The target is an archaeal DUF424 domain-containing protein: MISIRIYQRGNDLLLGACDEKLLGKKFEDGKFQIDVRREFYDGERITPEALKKLLEDATIANLVGKDTIKCAIEAGFVDPECIIKIKGVPHAQMVRMLQ

The starting binder is a nanobody: QVQLQESGGGLVQAGGSLRLSCTTSGFTFNILLISWFRQAPGEEREFVGAIEYARSKTYYADSVKGRFTISRDNAKNTFYLQMNSLKTEDTAVYYCAALVLFPSYSGPQDIDYYWGQGTQVTVSS

A model of the two together, with the target as the first chain:
Amino acid sequence: MISIRIYQRGNDLLLGACDEKLLGKKFEDGKFQIDVRREFYDGERITPEALKKLLEDATIANLVGKDTIKCAIEAGFVDPECIIKIKGVPHAQMVRMLQ
Amino acid sequence: QVQLQESGGGLVQAGGSLRLSCTTSGFTFNILLISWFRQAPGEEREFVGAIEYARSKTYYADSVKGRFTISRDNAKNTFYLQMNSLKTEDTAVYYCAALVLFPSYSGPQDIDYYWGQGTQVTVSS
Repeated sequence: MISIRIYQRGNDLLLGACDEKLLGKKFEDGKFQIDVRREFYDGERITPEALKKLLEDATIANLVGKDTIKCAIEAGFVDPECIIKIKGVPHAQMVRMLQ
Repeated sequence: QVQLQESGGGLVQAGGSLRLSCTTSGFTFNILLISWFRQAPGEEREFVGAIEYARSKTYYADSVKGRFTISRDNAKNTFYLQMNSLKTEDTAVYYCAALVLFPSYSGPQDIDYYWGQGTQVTVSS
């Protein structure tokens, strides 16, 4: 399952999404860290199929974890060559540029 | 923090070509979008084009479509603006800018713009 929170920020619809099992965990590699803070990511539990549909509506998304990132790749919003991993945990941010 | 440095500006004759570079450093995986803007003296800053960081989808202002191309080299953390068929009206200071989201540090989300210092492009007739 995927945990998701939705934020309205002006004209932006921002999704914070992660694999449920990563909630509350931290991953560090030198200067860089992924902090899967519950305040940002802990919300509704949804299926991968539901996430793909929500990504069509989002203007910005912050995405953590293998299952979450796979959804964004399959939906065409994230290129695998543009993903960075920390301790084997993938992270990506996407934007849909609006006119 | 994200830092950007433009390079490659200069003087070129109309009809010529020039390639600008924007080298990024710092927390680059937090970048949402890399954009190019330009500003001629006495004019407002004008959008030129952008590239989505996560999938390399590009967007261009109508005034440059077909002449300008944005590309990237991930190994060098560098974005390029290839400018072909240059016109005198393309004369401006060119800026790259990064839209960045920091979800980890000061609240649920912080969205900031980071700007390079600019590089001059002069197109002579």

The site spans the target's Ile60, Gln93 and Val95 on strands, Phe32, Phe77 and Met97 in loops, and Phe40 in a helix. Numbering is sequential along each chain. All structures and outcomes are computed, so experiments might show different binding effects. Each design is compared with its parent, the best design so far.

Problem: What does F29T do in CDR1?

Solution: It is predicted to be tolerated, and the parent stays. Threonine keeps the target's Phe32 and Ile84 but loses Ile86 and His91, suggesting those contacts are dispensable here.

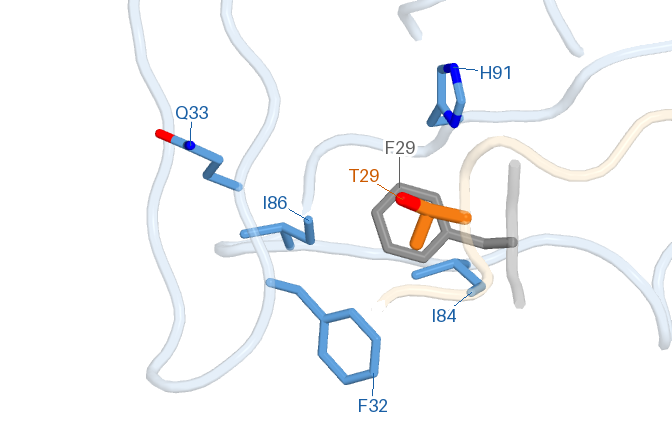
F29T, old side chain gray and new orange, with target Phe32, Ile84 and His91 in blue. Here and below, any dashes link polar atoms that lie close in one sampled model; the text follows the consensus of the predictions, so the two can differ.

Problem: How does L32E fare?

Solution: It is predicted to be severely damaging. Leucine lies against the target's Ile60, Gln93 and Val95, whereas the variant cannot be placed reliably. This largely nonpolar patch probably disfavors a charge.

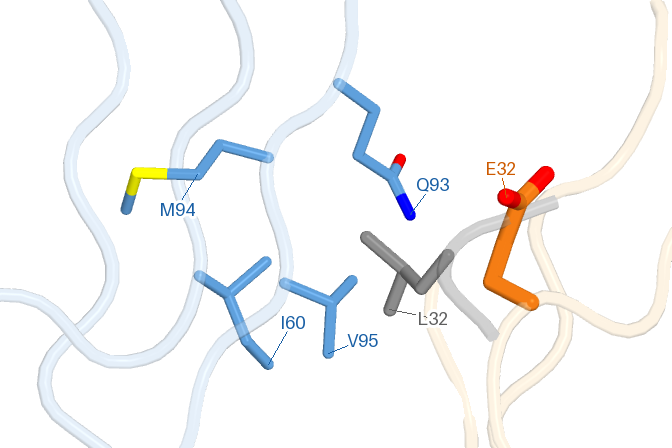
L32E with target Ile60, Gln93 and Val95.

Problem: What about Y59P in CDR2?

Solution: The swap is predicted to be damaging. Proline still touches target Met97, but binder Arg55 leaves target Val78 and nears the like-charged Arg96. Proline may distort the supporting backbone.

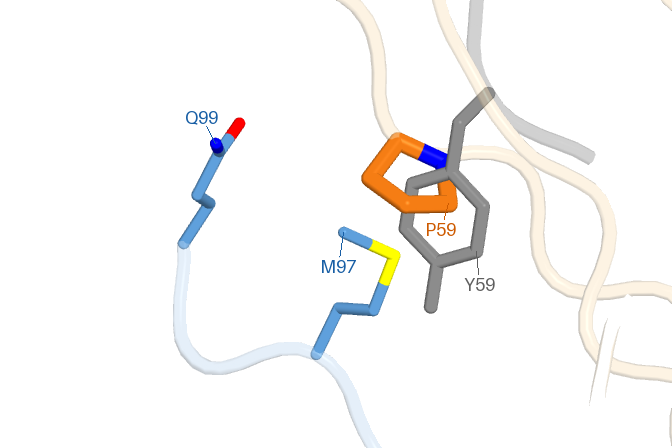
Y59P with target Met97 and Gln99.

Problem: What follows from F29S?

Solution: It is predicted to be tolerated, without displacing the parent. Of phenylalanine's target contacts only Ile84 remains, again suggesting that the ring adds little.

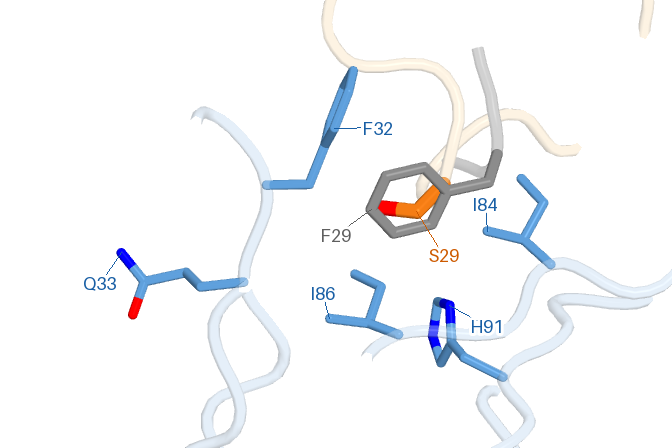
F29S beside target Phe32, Ile84 and His91.

Problem: How does R55I/L101I fare?

Solution: The pair is predicted to be severely damaging, with no dependable pose. In the parent, Arg55 hydrogen-bonds to the backbone of target Gly76, and Leu101 meets target Leu14 and Gln93. Either swap could be responsible.

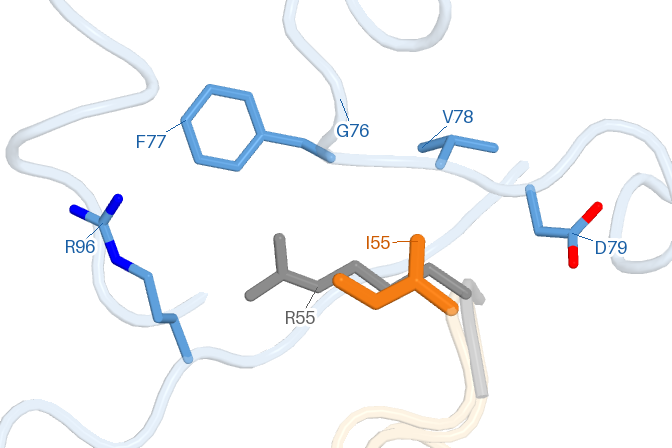
R55I with target Gly76, Phe77 and Val78.

Problem: What does N30T do in CDR1?

Solution: Predicted to be advantageous, it becomes the parent. Threonine keeps the backbone hydrogen bond to target Gln93 and adds no new contact, so the contacts do not explain the gain.

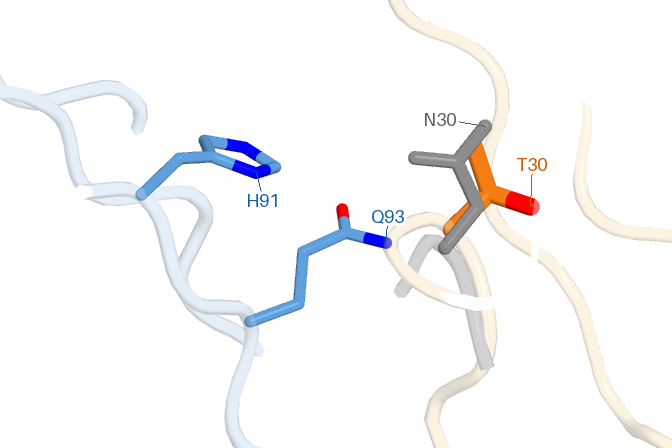
N30T with target His91 and Gln93.

Problem: What about Y59F?

Solution: It is predicted to be tolerated but is not kept. Either ring rests on the target's Met97 and Gln99, so the hydroxyl seems unnecessary.

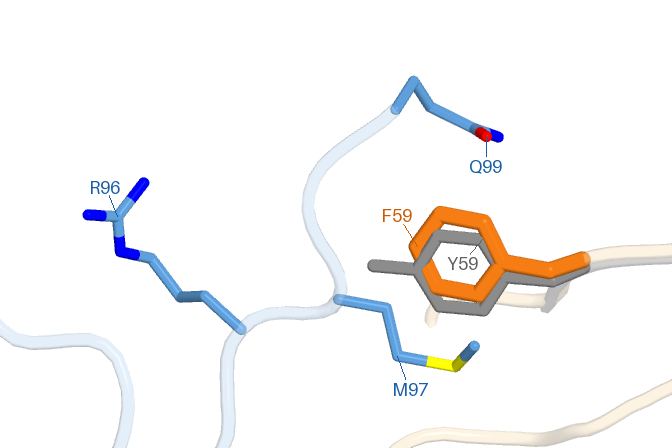
Y59F beside target Met97 and Gln99.

Problem: What happens with A50R/Y59F?

Solution: This design is predicted to be severely damaging and has no reliable placement. Since Y59F alone is neutral, A50R is the likely cause. Alanine only grazes target Met97, and a long, charged arginine may not fit there.

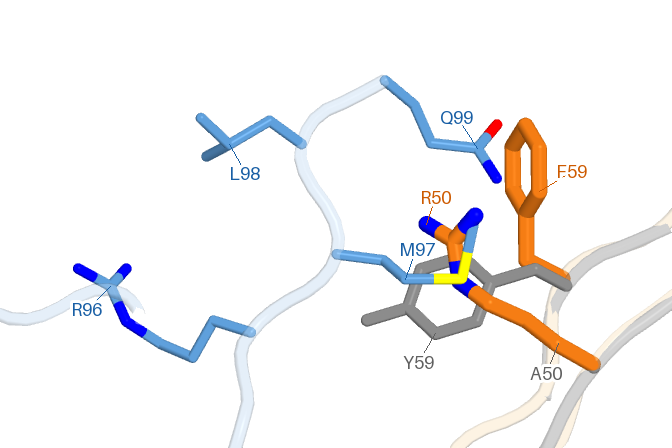
A50R/Y59F laid onto the parent's pose, with target Arg96, Met97 and Gln99.

Problem: How does L32I fare?

Solution: It is predicted to be damaging. Isoleucine retains the target's Ile60, Gln93 and Val95, but binder Leu101 loses target Leu14. Shape appears to matter here as well as hydrophobicity.

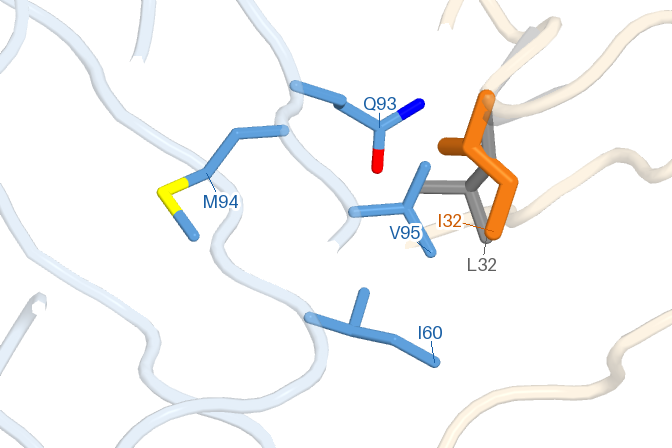
L32I with target Ile60, Gln93 and Val95.

Problem: What comes of F29S/E52M?

Solution: The combination is predicted to be severely damaging, leaving the pose uncertain. Binder Glu52 touches target Val95 and hydrogen-bonds to the Met97 backbone, a bond methionine is ill suited to make. F29S is neutral in an earlier parent, so suspicion falls on E52M, though it is not tested alone.

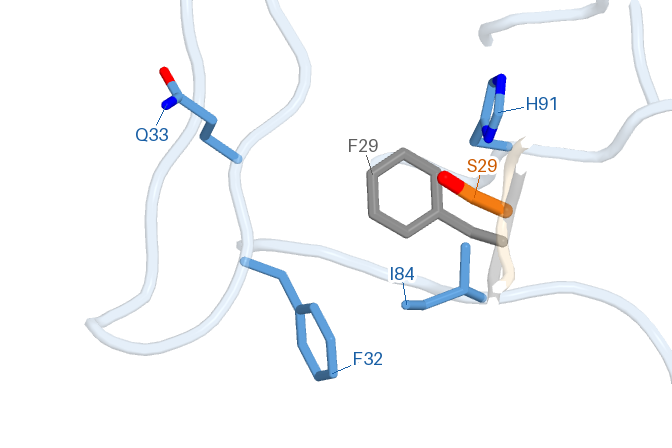
F29S laid onto the parent's pose, with target Phe32, Ile84 and His91.

Problem: What does R55Y do?

Solution: It is predicted to be severely damaging. Tyrosine touches the target's Gly76 and Phe77 but lacks arginine's hydrogen bond to the Gly76 backbone, and contacts with target Val78 and Leu14 disappear elsewhere. Packing apparently cannot replace that bond.

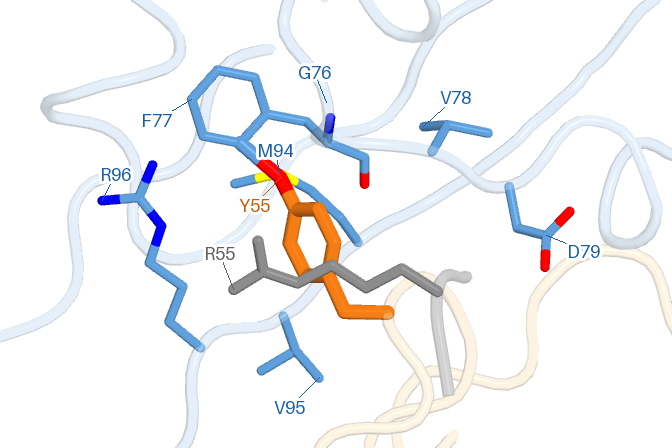
R55Y with target Gly76, Phe77 and Val78.

Problem: What about L33W in CDR1?

Solution: The swap is predicted to be severely damaging. Tryptophan keeps the target's Val95 and Met97, but binder Glu52 loses its bond to target Met97, and binder Tyr59 leaves target Gln99. The bulky ring may displace its neighbors.

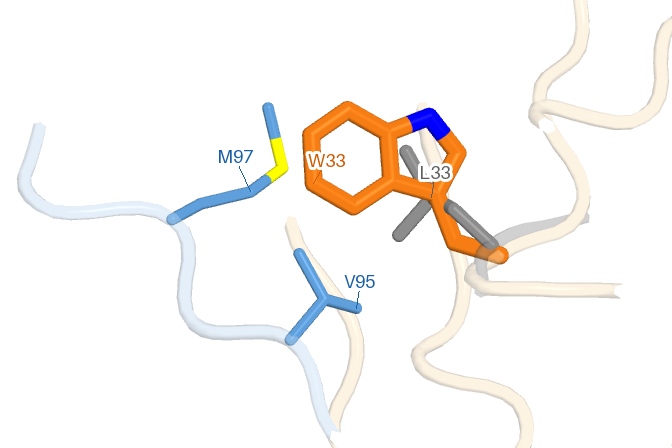
L33W with target Val95 and Met97.

Problem: How does A54W fare in CDR2?

Solution: It is predicted to be tolerated, and the parent stays. The backbone bond to target Asp79 survives, while packing shifts from the target's Val78 and Met94 to Cys82, Ile83, Ala92 and Gln93. Losses elsewhere, including binder Glu52's hydrogen bond, may offset the new contacts.

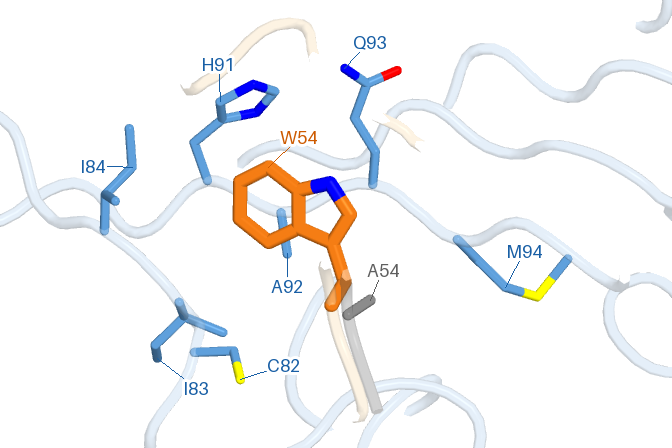
A54W with target Cys82, Ile83, Ala92 and Gln93.

Problem: What happens with T28I/G107P?

Solution: The pair is predicted to be advantageous and is carried forward. Neither old residue touches the target steadily. Now binder Ile28 rests against target Phe32 and Ile84, and binder Pro107 brushes target Tyr7. Hydrophobic packing, a stiffer CDR3 or both could help.

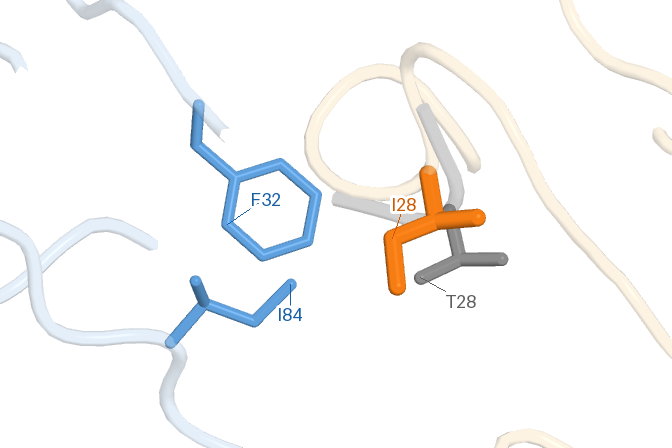
T28I with target Phe32 and Ile84.

Problem: What does S104G do in CDR3?

Solution: Predicted to be advantageous, it joins the parent. Serine grazes target Phe40, while glycine also brushes Arg37 and Tyr41. Binder Pro103 moves from target Phe40 to Asn62, and at target Arg9 a salt bridge from binder Asp110 replaces packing by Ile111. Glycine's flexibility may let the loop resettle.

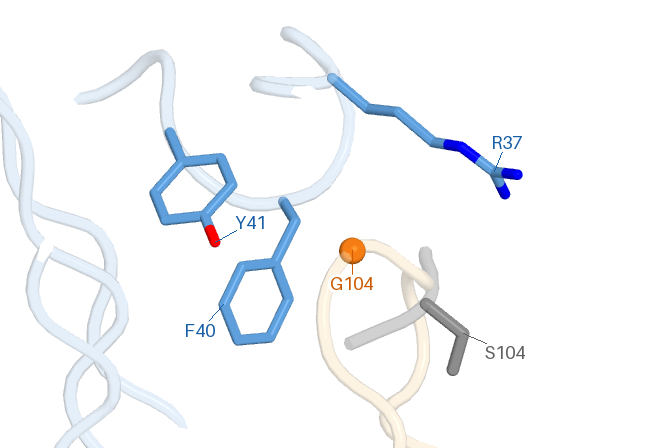
S104G with target Arg37, Phe40 and Tyr41.

Problem: How does L33I fare?

Solution: It is predicted to be severely damaging. Both residues touch the target's Val95 and Met97, so the contacts offer no explanation. Taken with L33W, this suggests a need for leucine's particular shape.

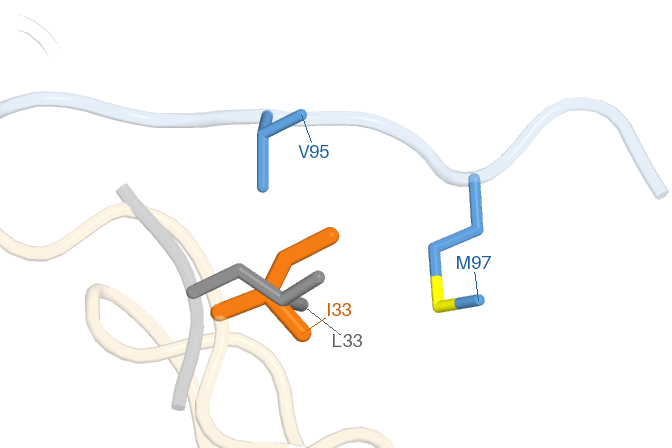
L33I beside target Val95 and Met97.

Problem: What follows from S106F in CDR3?

Solution: It is predicted to be damaging. Phenylalanine reaches the target's Tyr7 and Phe40 but gives up serine's hydrogen bond to the Glu39 backbone, and binder Asp110 loses its salt bridge. The polar links seem worth more than the added packing.

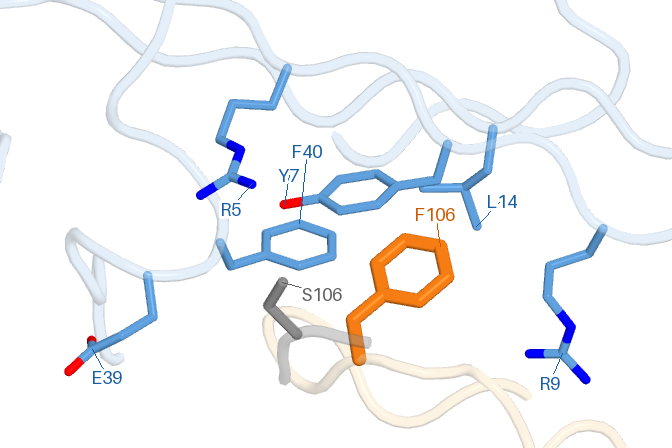
S106F with target Tyr7, Arg9, Glu39 and Phe40.

Problem: What comes of F29T/P108D?

Solution: The design is predicted to be severely damaging. Proline lies on target Tyr7 and makes a backbone hydrogen bond to Arg9, whereas aspartate holds no lasting contact. Binder Ser106 also loses target Glu39, and position 29 trades target Phe32 and His91 for Ile84. P108D is the likelier cause, although F29T's neutral result comes from a different parent.

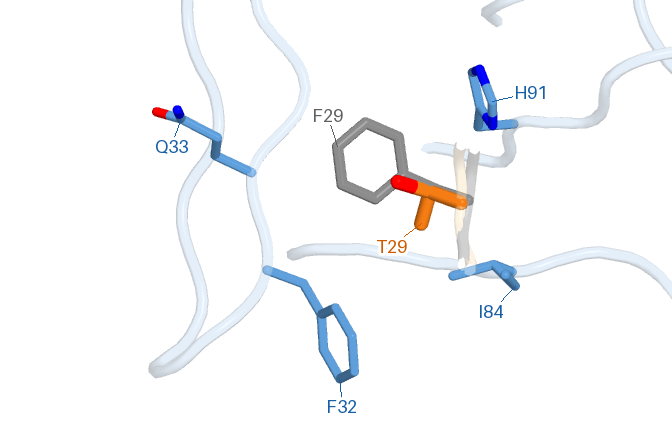
F29T with target Phe32, Ile84 and His91.

The best design, predicted to be far better than the start, carries T28I/N30T/S104G/G107P: QVQLQESGGGLVQAGGSLRLSCTTSGFIFTILLISWFRQAPGEEREFVGAIEYARSKTYYADSVKGRFTISRDNAKNTFYLQMNSLKTEDTAVYYCAALVLFPGYSPPQDIDYYWGQGTQVTVSS

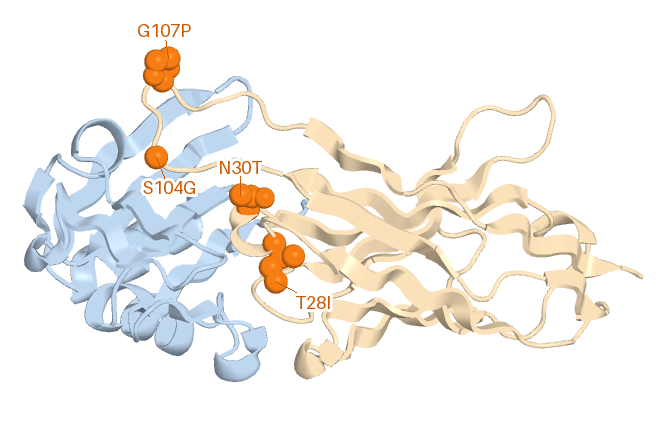
The final complex, target pale blue and binder pale orange, with changed side chains as orange spheres.

The predictions favor a binder with leucine at 32 and 33, covering the target's Ile60, Val95 and Met97. In CDR1 they also favor Thr30 and, as tested together with Pro107 in CDR3, a hydrophobic Ile28. An aromatic residue suits binder position 59, while 29 accepts smaller side chains and 54 a larger one without benefit.

Around this core, the predictions favor polar side chains that reach the target's backbone: binder Arg55, Ser106 and possibly Glu52, although its hydrogen bond is absent from the final model. CDR3 does best with Gly104 and probably Pro108, with Asp110 paired to target Arg9 and Leu101 against target Leu14 and Gln93. The swaps to avoid are charge at 32, altered branching at 32 or 33, bulk at 33 and probably 50, proline at 59, and aromatic rings at 55 or 106.